Biochemist: A tryptophan sits among tyrosine, isoleucine and histidine on one helix of our target, a carrier domain-containing protein from Actinomycetes.

The target sequence is MGIGKDEIIDILSGCDSAGLPETIDDDTLLVIDSYTAIWIQHLLEERHGIVVKLSGETTDIDSVSGLHALINRKLDVGHE

The starting minibinder is SNYTVEEVDFASLSTAEKIEVLRYTIRVLRTAAKRIKKKGNKAAAKDLERKLDRLERIVDFADRPGSGLVDDLAVVLRDLIRWVKQQ

Backbone model:
Amino acid sequence: MGIGKDEIIDILSGCDSAGLPETIDDDTLLVIDSYTAIWIQHLLEERHGIVVKLSGETTDIDSVSGLHALINRKLDVGHE
Amino acid sequence: SNYTVEEVDFASLSTAEKIEVLRYTIRVLRTAAKRIKKKGNKAAAKDLERKLDRLERIVDFADRPGSGLVDDLAVVLRDLIRWVKQQ
Repeated sequence: MGIGKDEIIDILSGCDSAGLPETIDDDTLLVIDSYTAIWIQHLLEERHGIVVKLSGETTDIDSVSGLHALINRKLDVGHE
Repeated sequence: SNYTVEEVDFASLSTAEKIEVLRYTIRVLRTAAKRIKKKGNKAAAKDLERKLDRLERIVDFADRPGSGLVDDLAVVLRDLIRWVKQQ
């Protein structure tokens, strides 16, 4: 278990990207543009020392669960 | 030199040179935000300025050995330049 959904929601809640609601949960439809992706990458590195590349891989991601799965999949591959 | 991410072969630059280009690009985009504001689109100008403030913080964080953010920052700034040209 790498990064939990609650931390991902916290990161997203701090993002100024247009189209994200004030309250974000598992049911929230997300649009993750390049700005939002770099913000997530930055906070993962700054807060957790985790370097993941999300650029170009978030176009199909529209939920917290999808983003959570993507990030943790990259963490598992990096540990192999 | 003063080149934006669109005016240079970014991949060929050293990390220090990449950081300089990212910072200059942000300055060019801040000037563009002022022009957008003067044209009357104050909401778009304010949104761009807020994004640039955060991107500058990320550039400052990325100005260290081993950061994975420098090349991805260039992608974001190219996207913002494209958006600005449509305003």

Structural biologist: That is target W39, and the binder's second and third helices lie against its helix. All structures and outcomes here are computed predictions, unverified by measurement.

Biochemist: Evaluate D72M: better binder, worse, or equivalent? Binder D72, in helix 3, hydrogen-bonds to target Q41, pairs with K53 and touches S55.

Structural biologist: Better, the model predicts, so it becomes the working design. Methionine gives up the polar bonds but rests against target S34, I38, Q41 and S55, while binder S67 and G68 gain hydrogen bonds to target E45. An uncharged residue may sit more comfortably beside greasy I38.

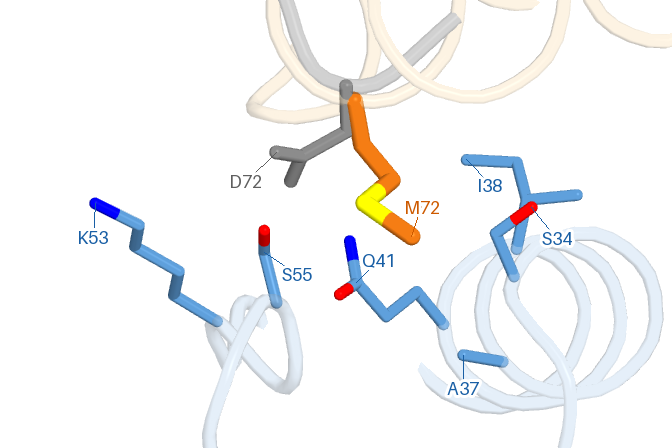
D72M near target I38, Q41 and S55, with the old side chain gray, the new orange and target residues blue. Only one of the repeated predictions is pictured each time, with dashes for its possible hydrogen bonds; the text goes by what most predictions agree on, which may be fewer bonds.

Biochemist: Do T31R, G68P, M72G and V76A together sacrifice binding strength? T31, in helix 1, has no steady contact, loop residue G68 bonds to target E45, M72 sits as described, and V76 touches target S34, Y35 and I38.

Structural biologist: No, predicted strength improves, and all four carry forward. P68 meets target V51 and bonds through its backbone to Q41. G72 only grazes the target, A76 keeps S34, and R31 makes no lasting contact. Proline may stiffen the loop and smaller residues may let helix 3 settle, but no mutation earns individual credit.

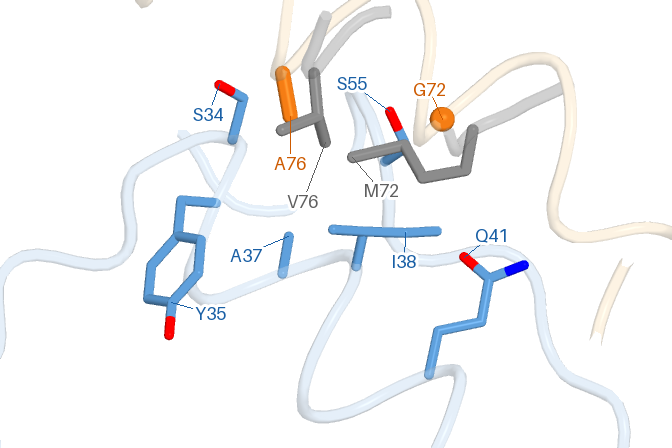
M72G and V76A near target S34, Y35, I38 and Q41.

Biochemist: Does the L55M, F61E variant bind more tightly than the working design? In helix 2, L55 touches target Y35, and F61 lies against H42, E45 and E46.

Structural biologist: No, predicted binding is weaker. M55 still reaches Y35, but E61 merely brushes H42. Replacing a ring with negative charge beside two glutamates is the likelier culprit.

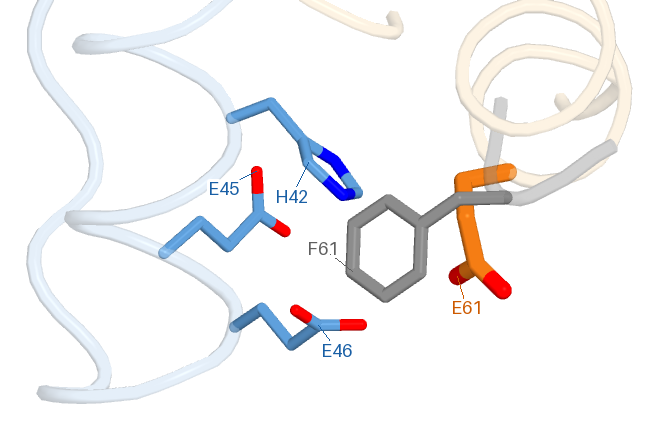
F61E beside target H42, E45 and E46.

Biochemist: Is binding lost with I58A, F61Y, R64A and A76M? I58 nestles against target I38, W39 and H42, F61 covers H42 and the glutamates, R64 pairs with E45, and A76 touches S34.

Structural biologist: Yes, predicted binding declines sharply, and no reliable pose emerges. Lost hydrophobic packing, a lost salt bridge or crowding at 76 could each contribute.

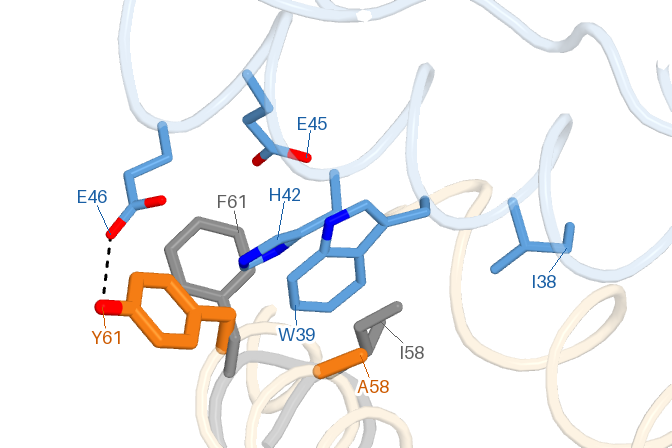
F61Y and I58A near target I38, W39, H42, E45 and E46.

Biochemist: I'm thinking about F61R with A76H, replacing the ring over target H42 and the methyl against S34. Worth it?

Structural biologist: Probably not; binding is predicted to fall steeply, and the binder's placement becomes uncertain. Arginine might suit the glutamates, but the aromatic packing goes, and histidine may be too bulky at 76.

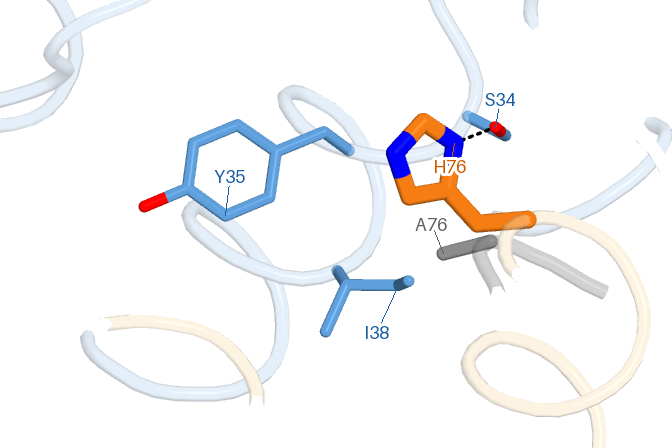
A76H beside target S34, Y35 and I38.

Biochemist: Determine whether I58K alone retains, exceeds or falls short of the working design's binding. That isoleucine contacts target I38, W39 and H42.

Structural biologist: It falls far short in the prediction, with no trustworthy docking. Lysine would probably bury a charge in a largely hydrophobic patch.

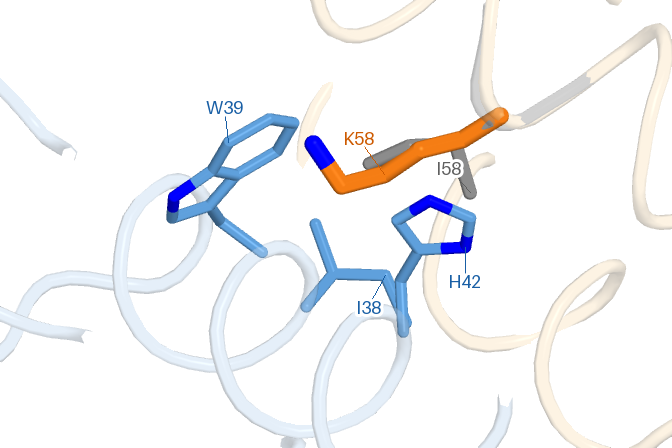
I58K overlaid on the working design's pose, near target I38, W39 and H42.

Biochemist: Evaluate D47Y with R64E. D47, in helix 2, has no steady partner, and loop residue R64 forms the salt bridge to target E45.

Structural biologist: A worse binder, by prediction. Y47 only skims target A18, and E64 finds no partner. Binder R54 and P68 also lose hydrogen bonds to target Y35 and Q41. Reversing the charge facing E45 plausibly explains the decline.

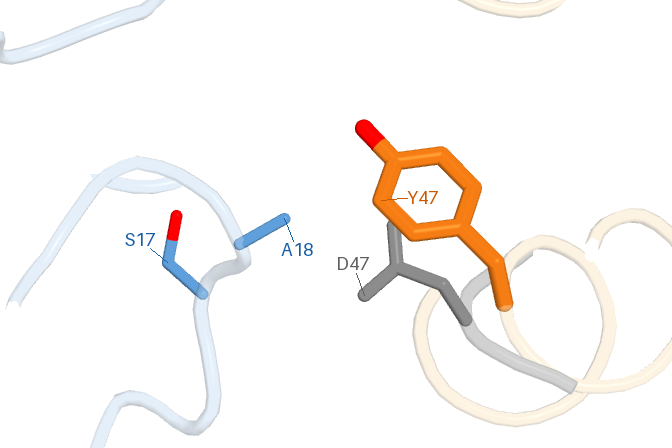
D47Y near target S17 and A18.

Biochemist: Do L55R and L73P sacrifice binding strength? These leucines rest on target Y35 and I38, respectively.

Structural biologist: Yes, predicted strength drops heavily, and the model cannot place the binder confidently. Both hydrophobic side chains are gone, and proline probably disrupts helix 3.

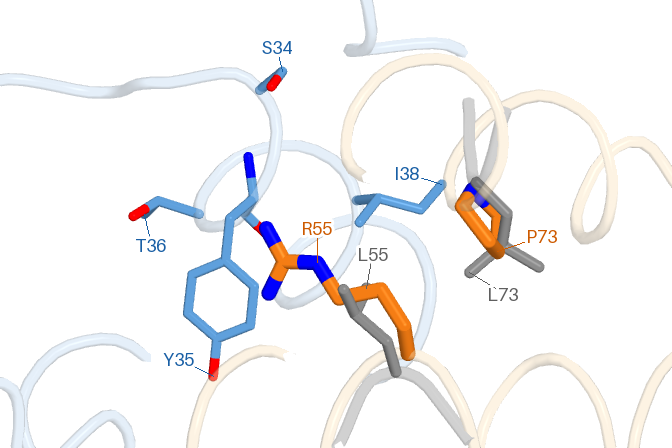
L55R and L73P overlaid on the working design's pose, near target Y35 and I38.

Biochemist: Does I58W with V75H bind more tightly? I58 occupies the patch by target W39, while V75 grazes target S34 and S55.

Structural biologist: No, binding is computed to be far weaker, without a dependable pose. Tryptophan may be too large for a spot that suits isoleucine, though H75 could share the blame.

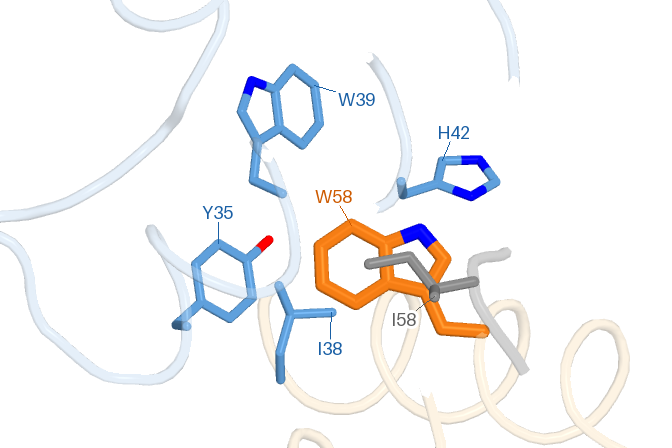
I58W among target Y35, I38, W39 and H42.

Biochemist: Is binding lost with D47S? That aspartate has no consistent contact with the target.

Structural biologist: No, it is predicted to be preserved. Serine finds no partner either, so the charge seems dispensable here. The working design keeps D47.

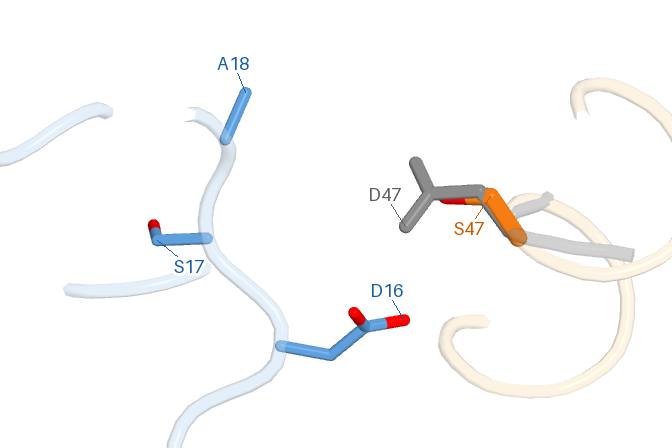
D47S near target D16, S17 and A18.

Biochemist: What about S12A, at a binder loop position with no steady target contact? Worth it?

Structural biologist: Not for binding; no real change is expected. Alanine also lies away from the interface, and S12 stays.

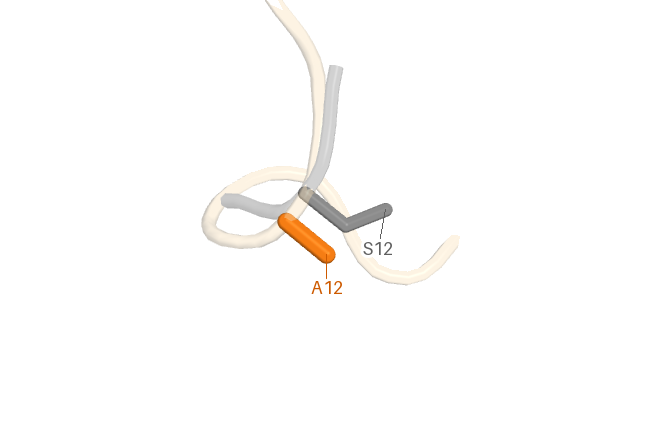
S12A, with no target residue close enough to draw.

Biochemist: Determine how R54K with F61Y compares. R54, in helix 2, hydrogen-bonds to target Y35 and the backbone of G14 and C15, and leans on C15, Y35 and W39. F61 covers target H42, E45 and E46.

Structural biologist: It exceeds the working design in predicted binding and replaces it. K54 keeps the packing and the G14 bond, Y61 keeps the ring's contacts, and binder D47 now touches target A18 and bonds to its backbone. Slimmer lysine may let that edge close, or tyrosine's hydroxyl may suit the acidic surroundings. Either way, Y61 alone seems unlikely to explain the earlier drop with I58A, R64A and A76M.

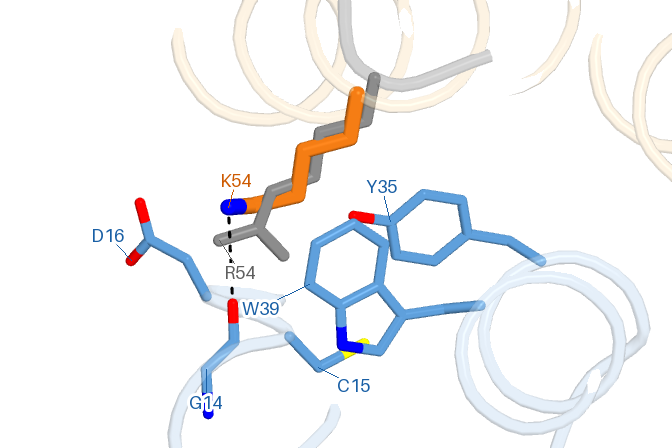
R54K near target G14, C15, Y35 and W39.

Biochemist: Evaluate K51A with L69H. K51 lies along target Y35, and L69, in helix 3, fits against target I38, Q41 and H42.

Structural biologist: A much worse binder, the model suggests. A51 still touches Y35, and H69 keeps leucine's neighbors while adding hydrogen bonds to Q41 and E45. Binder D47 loses target A18, and R50 loses its bond to the target's D16 backbone. The new bonds may not repay burying a polar ring, though K51A could also matter.

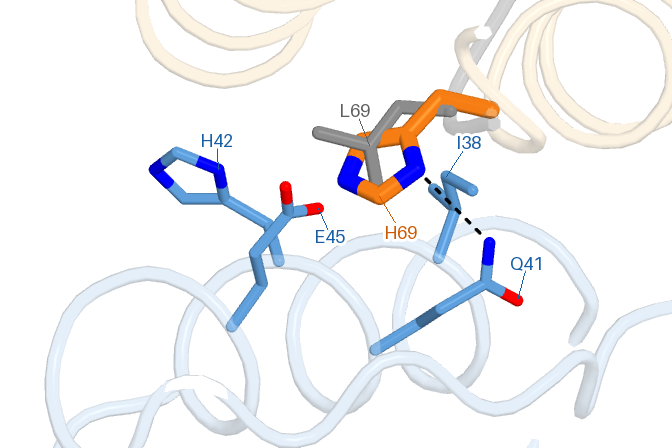
L69H among target I38, Q41, H42 and E45.

Biochemist: Does A76G sacrifice binding strength? The alanine sits against target S34.

Structural biologist: Yes, predicted strength declines. Glycine hardly reaches S34, and the same A18 and D16 contacts disappear. The methyl probably provides both packing and helix stability.

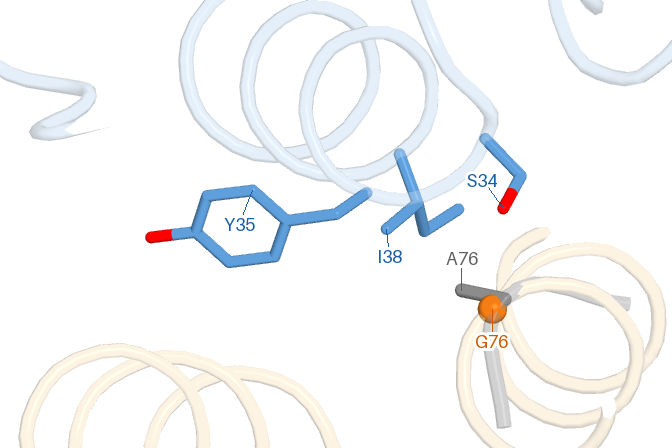
A76G near target S34, Y35 and I38.

Biochemist: Does L69I bind more tightly? The leucine touches target I38, Q41 and H42.

Structural biologist: No, modelled binding is far weaker. Isoleucine keeps I38 and H42 but misses Q41, and the A18 and D16 contacts go again. The two residues are isomers, so shape probably matters: isoleucine branches closer to the backbone.

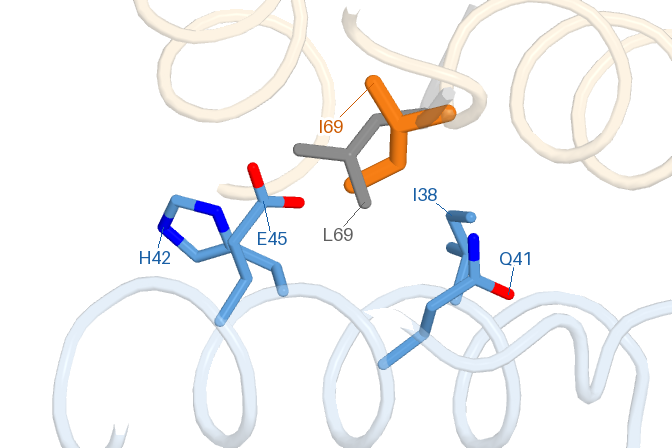
L69I among target I38, Q41, H42 and E45.

Biochemist: Is binding lost with K51R and L69F? K51 leans on target Y35, and L69 on I38, Q41 and H42.

Structural biologist: Yes, predicted binding falls sharply. Both keep their neighbors, R51 adds a salt bridge to target D33, F69 reaches E45, and binder R57 meets target W39, although those A18 and D16 contacts vanish. The contacts alone don't explain so large a drop, but it fits a need for leucine's shape at 69.

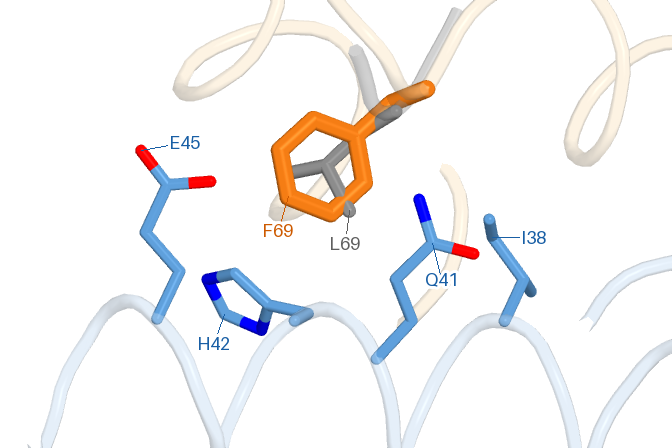
L69F among target I38, Q41, H42 and E45.

Biochemist: Which design is best overall?

Structural biologist: The one from the R54K, F61Y step, which also carries T31R, G68P, G72 and V76A. It is predicted to bind far better than the start, with a confidently modelled interface.

Its sequence is SNYTVEEVDFASLSTAEKIEVLRYTIRVLRRAAKRIKKKGNKAAAKDLERKLDKLERIVDYADRPGSPLVDGLAVALRDLIRWVKQQ

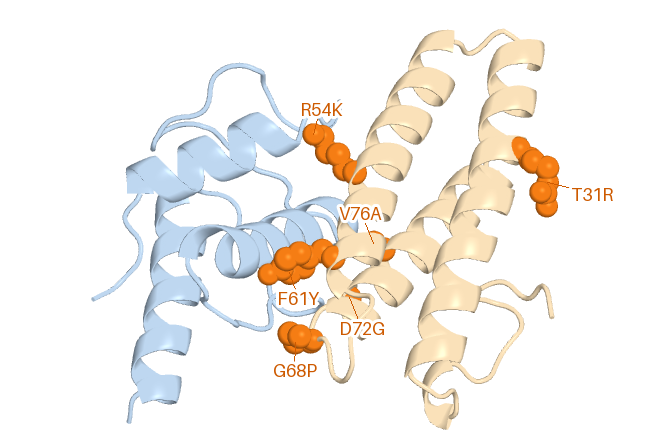
The final complex, with the target pale blue, the binder pale orange and side chains that differ from the start as orange spheres.

Biochemist: So what does this target want?

Structural biologist: The predictions favor a closely fitted hydrophobic center: binder L55 on target Y35, I58 against I38, W39 and H42, L69 against I38, Q41 and H42, and L73 on I38. Around it, they favor an aromatic ring at 61, proline at 68, and small residues at 72 and 76, with alanine preferred to glycine at 76.

At the rim, binder R50 and R64 offer positive charge to target D16 and E45, K51 and K54 lie along Y35, and D47 and D79 hydrogen-bond to A18 and S34. The predictions argue against charge at 58 and even a close substitute at 69. Less certainly, because those mutations come in groups, they disfavor acids facing E45, bulk at 58 or 76, and proline within helix 3.